Student: The target is a DUF960 domain-containing protein from Eubacteriales: MFDKERYITRGIMEQINPLIYLILWEMLDEKDVEEKDYLQVFDLKISEEEEGLQEIIHTQEKYNNSMKFYTNFGVNAKVYVIDTGESETMFLEGEL

The starting antibody Fv, with heavy (HC) and light (LC) chains each numbered sequentially, is: VH: EVQLQQSGPELVKPGASVKISCKASGYTRTKHYINWVKQSHGKNLEWIGLIDLDDGDTRYNQKFKGKATLTVDKSSRTAYMELLSLTSEDSAVYYCARSTSSYSRFSVWGAGTTVTVSS VL: DIQMTQTTSSLSASLGDRVTISCRASQDIIYKLHWYQQKPDGTVNLLIFYSAPLPSGVPSRFSGSGSGTDYSLTISNLEQEDIATYFCQQRHSLVPTFGGGTKLEIK

Predicted structure:
């Protein structure tokens, strides 16, 4: 799983800065995510407490992790990655 | 918080070998790769290779195959690098550095180990 | 291997100055560029990843930019603790490579 061609939807391309969705792919590829579920969930939150701070919460059934970093291109969004058996696609909540 | 503790300086003769260590400590929820980096003349940084602390899988820069051997003691969370057939060209500071995937940035660095090869 | 070039090997500036350090890749690396700070005592820290984002705890006077083959690190309001050598690194290829470093001194 997650060893196939990777795609992003138009919604991702239009709403998520490339620097952010590259980080999402990297979080998916971390060694700790060895027993990958076919559905990966990323909750992207702009901090209300600290200017410029992006928080990302990555979850699947047996795993969660978080990351924080400063950026000028922060976004509030819920992002999914799904492995359909033929490809891996990143998309926004409500898009598919 | 992950910390990397490297072994102390080594003074060795040409033709000998040396084995230096990098011990990972601190709480972590993620598995690690330990990357090794050579710094020559206080400036040039070269990646030597990486090792998975949990299963011992390795990847080498082709330049360092035959020169460097990476191993791990999983129980002590310690990575080792052995340098073989030492020459003056091997005198350098050697860093270990953590990454969370085989292609990610080096998030935590050890303090470095100075290896001096002299006759 | 992807060659990384930092054409300025050393740089002197005054406290409070704004300085910019350049890094050029021999091919498009698609934002997969990281910056490291090496203090005079040899301590190395990650400063910037993927060209621009800052890890937690890195002062906001550091900023990164660039795309394609051309990337830069900017330090605004230079402080004494910023005396260091700064290295860029690409992670686009399987073999990571570093720039030659830019040594920053305060005059």
């Amino acid at each position: 799983m997650f060893d196939k061609e990777r795609y992003i939807t138009r919604g991702i391309m239009e709403q998520i800065n490339p620097l952010i969705y590259l980080i999402l792919w990297e979080m998916l590829d971390e060694k700790d995510v060895e027993e990958k579920d076919y559905l990966q969930v990323f909750d992207l939150k702009i901090s209300e407490e600290e200017e410029g701070l992006q928080e990302i919460i990555h979850t699947q059934e047996k795993y969660n992790n978080s990351m924080k970093f400063y950026t000028n291109f922060g976004v509030n969004a819920k992002v999914y990655v799904i492995d359909t058996g033929e490809s891996e696609t990143m998309f926004l909540e409500g898009e598919l | 918080e992950v910390q990397l503790q490297q072994s102390g300086p080594e003074l060795v003769k040409p033709g000998a070998s040396v084995k230096i260590s990098c011990k990972a400590s601190g709480y972590t929820r993620t598995k690690h790769y330990i990357n090794w980096v050579k710094q020559s003349h206080g400036k040039n940084l070269e990646w030597i290779g990486l090792i998975d602390l949990d299963d011992g899988d390795t990847r080498y820069n082709q330049k360092f195959k035959g020169k460097a051997t990476l191993t791990v003691d999983k129980s002590s969370r310690t990575a080792y690098m052995e340098l073989l057939s030492l020459t003056s060209e091997d005198s350098a500071v050697y860093y270990c550095a953590r990454s969370t995937s085989s292609y990610s940035r080096f998030s935590v660095w050890g303090a470095g180990t100075t290896v001096t090869v002299s006759s | 291997d992807i060659q990384m070039t930092q054409t300025t090997s050393s740089l002197s500036a005054s406290l409070g100055d704004r300085v910019t350090i350049s890094c050029r890749a021999s091919q498009d690396i698609i934002y997969k560029l990281h910056w490291y700070q090496q203090k005079p005592d040899g301590t190395v820290n990650l400063l910037i990843f993927y060209s621009a984002p800052l890890p937690s705890g890195v002062p906001s006077r550091f900023s990164g930019s660039g795309s394609g083959t051309d990337y830069s690190l900017t330090i605004s309001n230079l402080e004494q603790e910023d005396i260091a050598t700064y290295f860029c690194q690409q992670r686009h290829s399987l073999v990571p490579t570093f720039g030659g470093g830019t040594k920053l001194e305060i005059k």

Tutor: None of these binders has been made or tested; all structures and binding effects are predictions.

Student: The first trial is HC p.Arg29Ile/p.Asp52Tyr. Arg29 hydrogen-bonds to the backbone of target Asn64, and Asp52 forms a salt bridge with target Lys31. What happens?

Tutor: The pair is expected to reduce affinity greatly. No reliable binding pose emerges. Losing either polar link could be responsible.

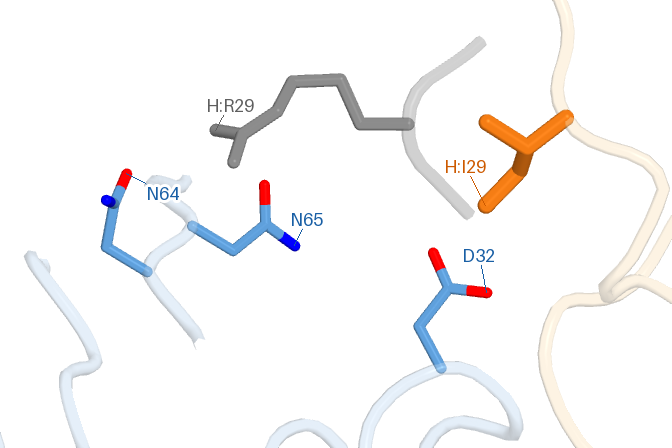
HC p.Arg29Ile overlaid on the earlier pose near target Asp32, Asn64 and Asn65, with the old side chain gray, the new orange and the target blue. Each close-up shows one of several predicted models, with close polar atoms joined by dashes; the text counts only contacts that most of the models share.

Student: What about LC p.Pro55Ile, in CDR-L2? The proline grazes target Tyr70.

Tutor: It is expected to reduce affinity. Isoleucine hardly reaches Tyr70 either; perhaps proline's rigidity helps shape the loop.

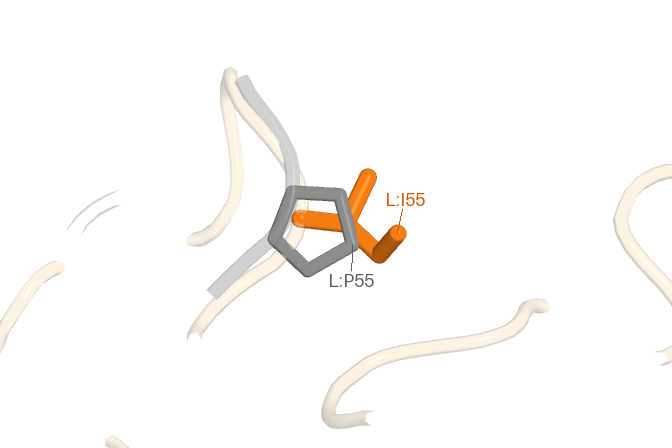
LC p.Pro55Ile, with no target residue close enough to draw.

Student: In CDR-H3, Ser101 brushes target Asp29, while Tyr103 lies against target Glu26 and Asp29, hydrogen-bonding to the latter. How does HC p.Ser101Ile/p.Tyr103Phe fare?

Tutor: A large reduction in affinity is expected, and the pose becomes uncertain. Removing both hydroxyls may suit this acidic helix poorly, though their effects cannot be separated.

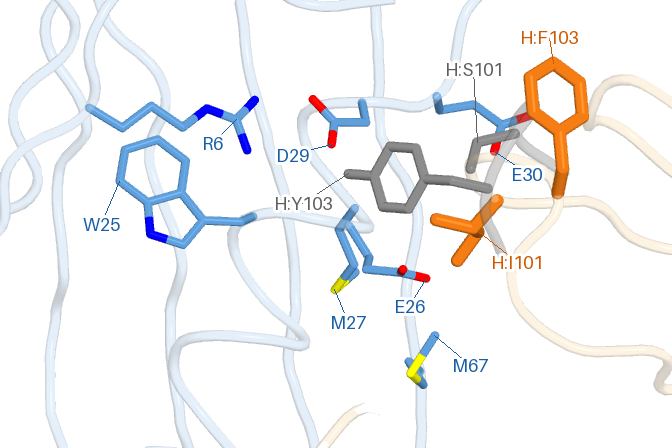
HC p.Ser101Ile/p.Tyr103Phe near target Glu26, Asp29 and Glu30.

Student: And HC p.Arg105Ser? The arginine makes a salt bridge with target Glu26.

Tutor: This is expected to reduce affinity sharply, leaving no dependable pose. Short, neutral serine cannot replace the bridge, which may be part of the reason.

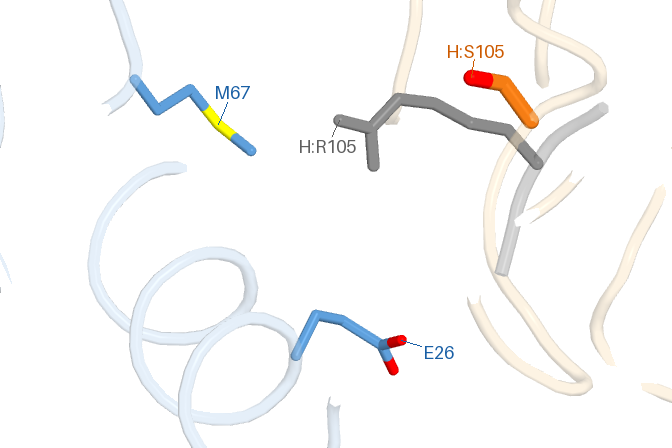
HC p.Arg105Ser near target Glu26 and Met67.

Student: HC Thr30, in CDR-H1, rests on target Asp32 and makes a backbone hydrogen bond to it. What does p.Thr30Ile do?

Tutor: Affinity is expected to fall steeply, and the complex cannot be placed reliably. A wholly nonpolar side chain probably fits badly beside this charged target loop.

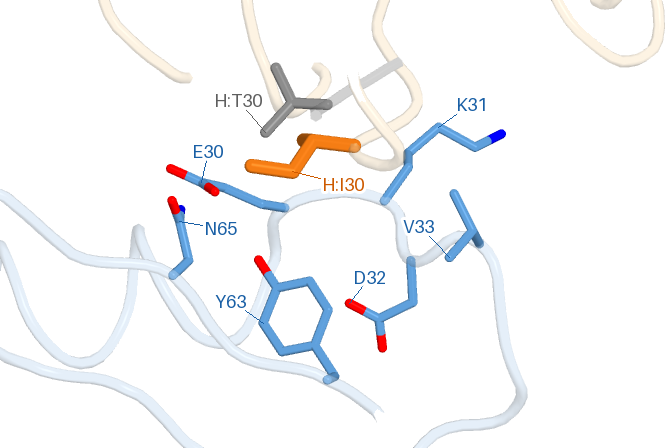
HC p.Thr30Ile near target Lys31, Asp32 and Asn65.

Student: Next is LC p.Leu54Arg. Leu54 sits against target Tyr70, on a strand, and their backbones share a hydrogen bond.

Tutor: It is expected to enhance affinity and joins the working design. Arginine keeps both interactions, so the contacts leave the gain unexplained; its positive charge may suit this generally acidic target.

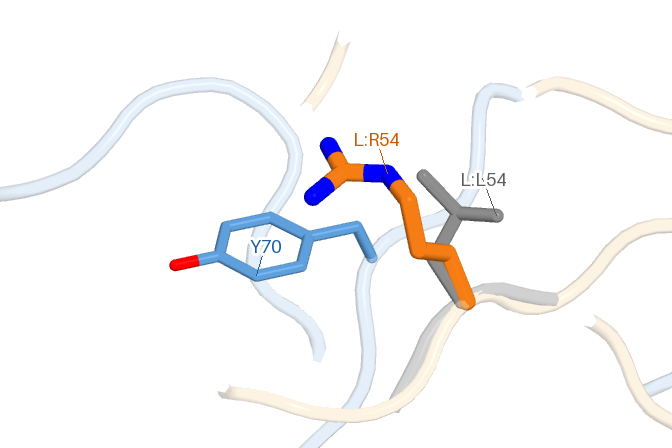
LC p.Leu54Arg beside target Tyr70.

Student: What of HC p.Tyr33Leu/LC p.Ala52Lys? Tyr33 presses against target Lys31, and Ala52 skims target Leu19 and Tyr70.

Tutor: Together they are expected to reduce affinity substantially. No convincing pose remains. Lys31 may need the aromatic ring, or the new lysine may crowd a hydrophobic surface.

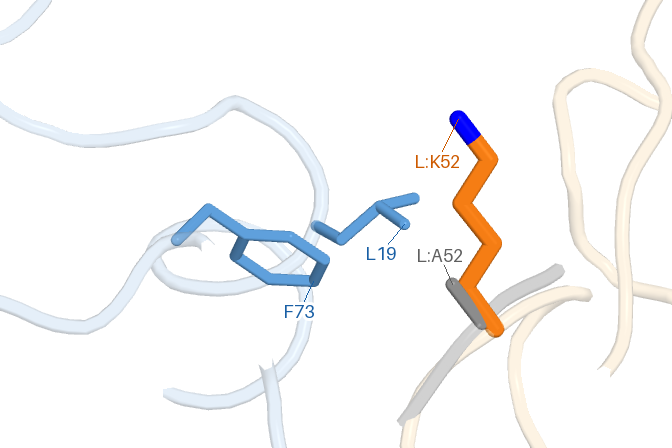
LC p.Ala52Lys near target Leu19 and Phe73.

Student: And HC p.Thr30Lys/p.His32Gly? In the working design, Thr30 only brushes target Asp32, and His32 grazes target Lys31.

Tutor: These are expected to enhance affinity, so both carry forward. Lys30 lies against Asp32 and hydrogen-bonds to target Asn65, while Gly32 stays marginal. Lysine offers reach and a polar tip that isoleucine lacks, although glycine may also contribute.

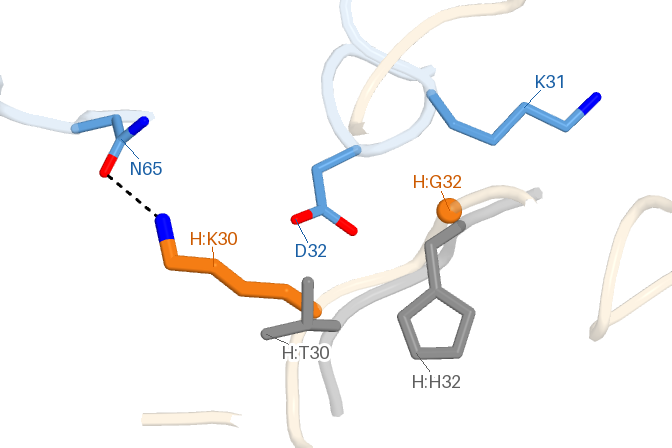
HC p.Thr30Lys/p.His32Gly near target Lys31, Asp32 and Asn65.

Student: LC Tyr31, in CDR-L1, covers Pro18, Leu19 and Leu22 on the target helix. How about p.Tyr31Phe?

Tutor: Affinity is expected to stay about the same, so tyrosine remains. Phenylalanine covers the same residues, suggesting the hydroxyl adds little.

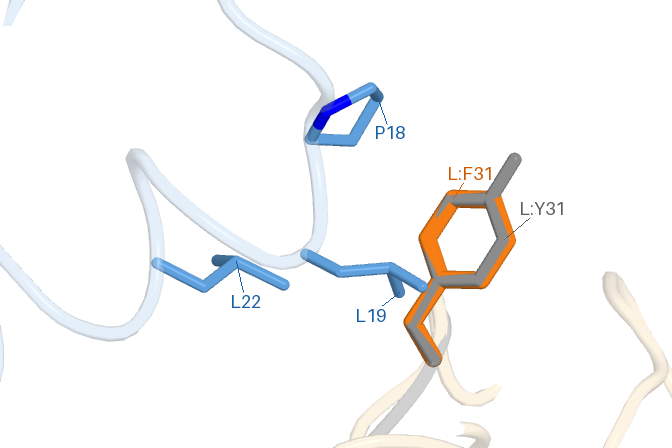
LC p.Tyr31Phe against target Pro18, Leu19 and Leu22.

Student: Now HC p.Ser101Thr/LC p.Tyr50Ile. Ser101 has glancing contact with target Glu26, Asp29 and Glu30. Tyr50 meets target Leu22, Ile23 and Glu26, hydrogen-bonding to the glutamate.

Tutor: Enhanced affinity is expected, and both enter the working design. Thr101 settles against Asp29 and Glu30, while Ile50 gives up Glu26 and adds target Leu19. Closer packing at either site may outweigh the losses, which include the backbone bond between HC Thr100 and target Lys31.

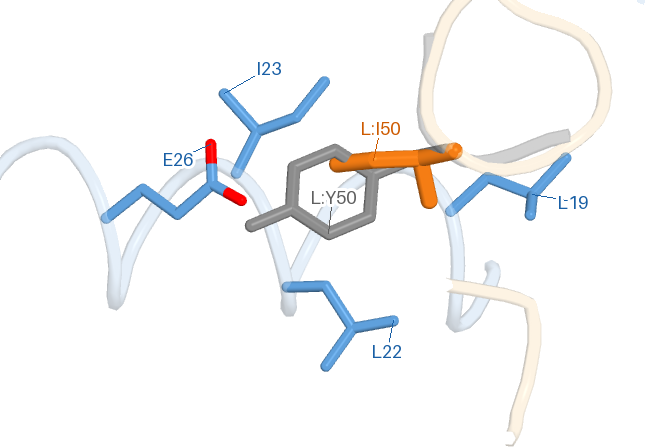
LC p.Tyr50Ile beside target Leu19, Leu22, Ile23 and Glu26.

Student: What about LC p.Ser51Thr/p.Ser56Arg? Ser51 just reaches target Leu19, and Ser56 skims target Leu53, Lys68 and Tyr70.

Tutor: They are expected to leave affinity essentially unchanged and are not kept. Thr51 meets Leu19 more fully; Arg56 lies against its three neighbors and forms a salt bridge with target Glu50. Repulsion from Lys68 may offset those gains.

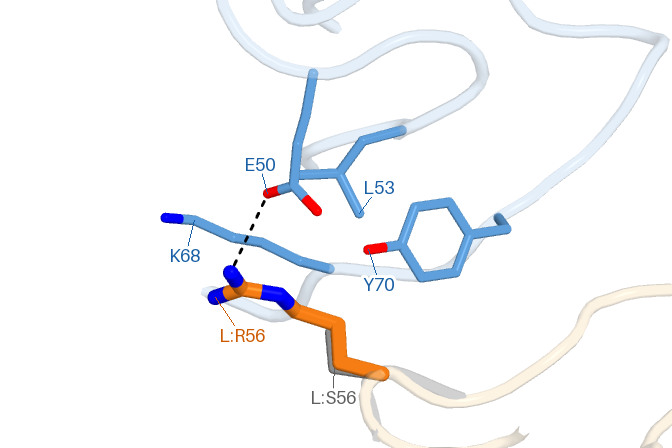
LC p.Ser56Arg among target Glu50, Leu53, Lys68 and Tyr70.

Student: And LC p.Tyr31Phe/p.Phe49His? Tyr31 covers target Pro18, Leu19 and Leu22, while framework Phe49 contacts target Ile23 and Phe69.

Tutor: This combination is expected to reduce affinity. Phe31 keeps its contacts, but His49 loses Phe69. Since p.Tyr31Phe alone looks neutral in the earlier background, the more polar histidine is the likelier cause.

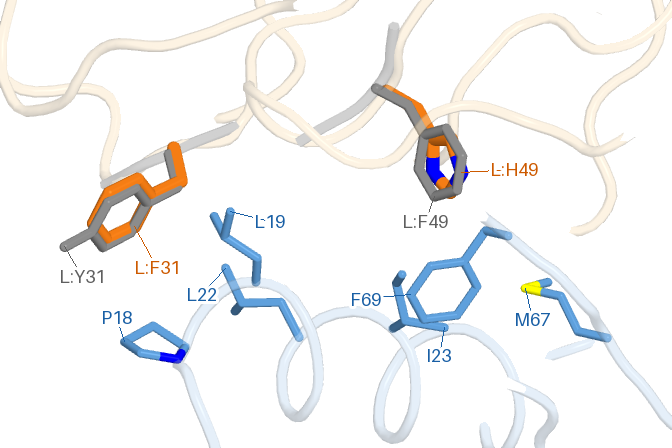
LC p.Tyr31Phe/p.Phe49His near target Pro18, Leu19, Leu22, Ile23 and Phe69.

Student: How does HC p.Asp52Gly/p.Arg105Glu do? The original residues form salt bridges with target Lys31 and Glu26, respectively.

Tutor: Reduced affinity is expected. Both bridges disappear, and Glu105 puts negative charge beside Glu26. HC Asp54 now pairs with Lys31, possibly softening the loss. The drop is smaller than with p.Arg105Ser, but the working design has changed, so this does not show that glutamate suits better than serine.

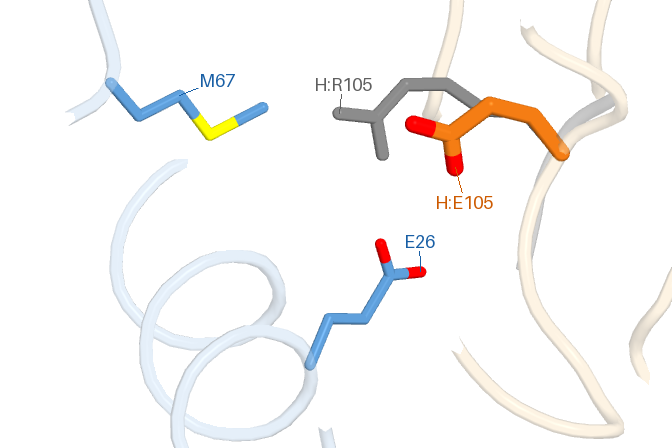
HC p.Arg105Glu near target Glu26 and Met67.

Student: What about HC p.Tyr33Arg, replacing the ring against target Lys31?

Tutor: It is expected to reduce affinity severely. Arginine still contacts Lys31, but their positive charges probably repel, and HC Tyr103 loses its contact with target Glu26. Alongside the leucine variant, this suggests a preference for the ring.

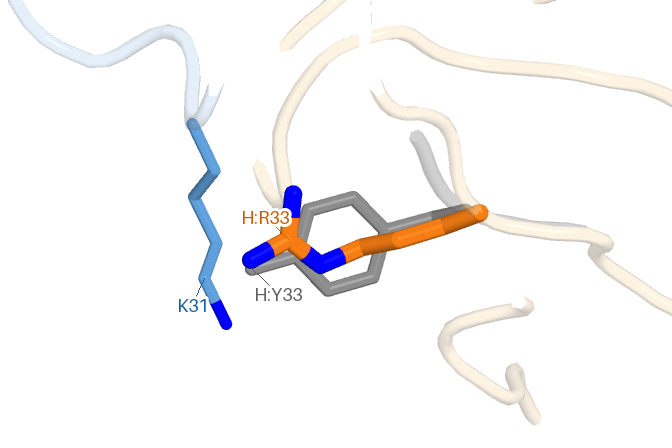
HC p.Tyr33Arg beside target Lys31.

Student: And HC p.Tyr103Glu/LC p.Pro53Leu? Tyr103 contacts target Glu26 and hydrogen-bonds to target Asp29; Pro53 rests on target Leu19 and Phe69.

Tutor: Little change in affinity is expected, and neither is adopted. Glu103 makes no lasting contact, while Leu53 keeps proline's partners and adds target Ile23. A loss and a gain may cancel, or Tyr103 may matter less than its contacts suggest.

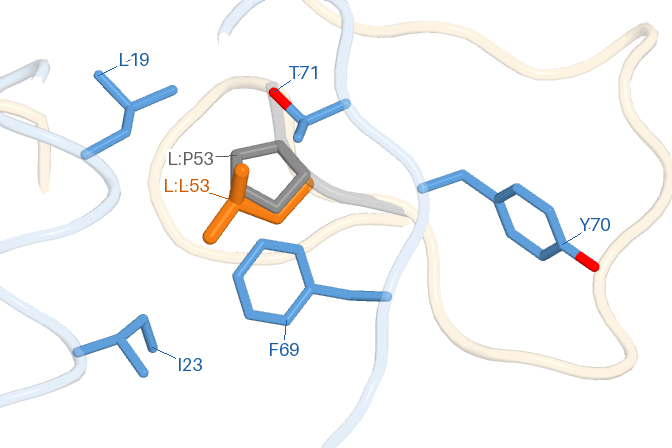
LC p.Pro53Leu near target Leu19, Ile23 and Phe69.

Student: Which design is best overall?

Tutor: The working design, with HC p.Thr30Lys/p.His32Gly/p.Ser101Thr and LC p.Tyr50Ile/p.Leu54Arg. It has a confidently modelled interface and is expected to enhance affinity greatly over the start. Its sequence is: VH: EVQLQQSGPELVKPGASVKISCKASGYTRKKGYINWVKQSHGKNLEWIGLIDLDDGDTRYNQKFKGKATLTVDKSSRTAYMELLSLTSEDSAVYYCARSTTSYSRFSVWGAGTTVTVSS VL: DIQMTQTTSSLSASLGDRVTISCRASQDIIYKLHWYQQKPDGTVNLLIFISAPRPSGVPSRFSGSGSGTDYSLTISNLEQEDIATYFCQQRHSLVPTFGGGTKLEIK

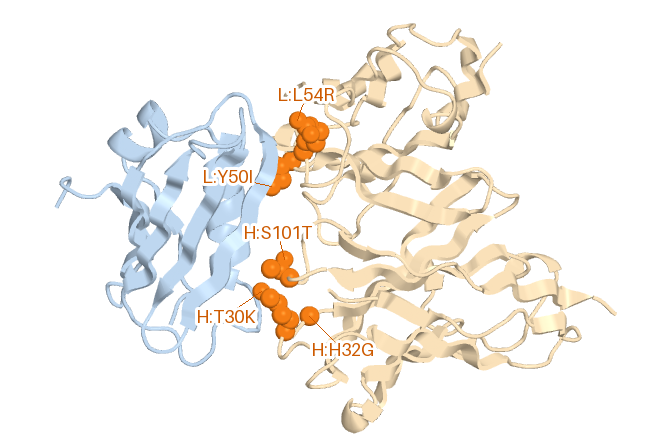
The final complex, with the target pale blue, the binder pale orange and the substituted side chains as orange spheres.

Student: So what does this target want from a binder?

Tutor: Over the target's hydrophobic patch of Pro18, Leu19, Leu22, Ile23 and Phe69, the predictions favor aromatic rings at LC 31 and 49 and nonpolar side chains at LC 50 and 53. LC Arg54 holds target Tyr70 through packing and a backbone bond, with proline preferred at LC 55.

On the charged surface, they favor HC Arg105 opposite target Glu26, with HC Thr101 and, less certainly, Tyr103 near target Asp29. Target Lys31 is best met by HC Tyr33, Asp52 and Asp55. HC Lys30 reaches target Asn65, and HC Lys31 pairs with target Glu34.

They disfavor isoleucine at HC 30, arginine at HC 33, removing the salt bridges and, probably, histidine at LC 49. Extra contacts alone do not ensure higher predicted affinity, especially when they bring like charges together.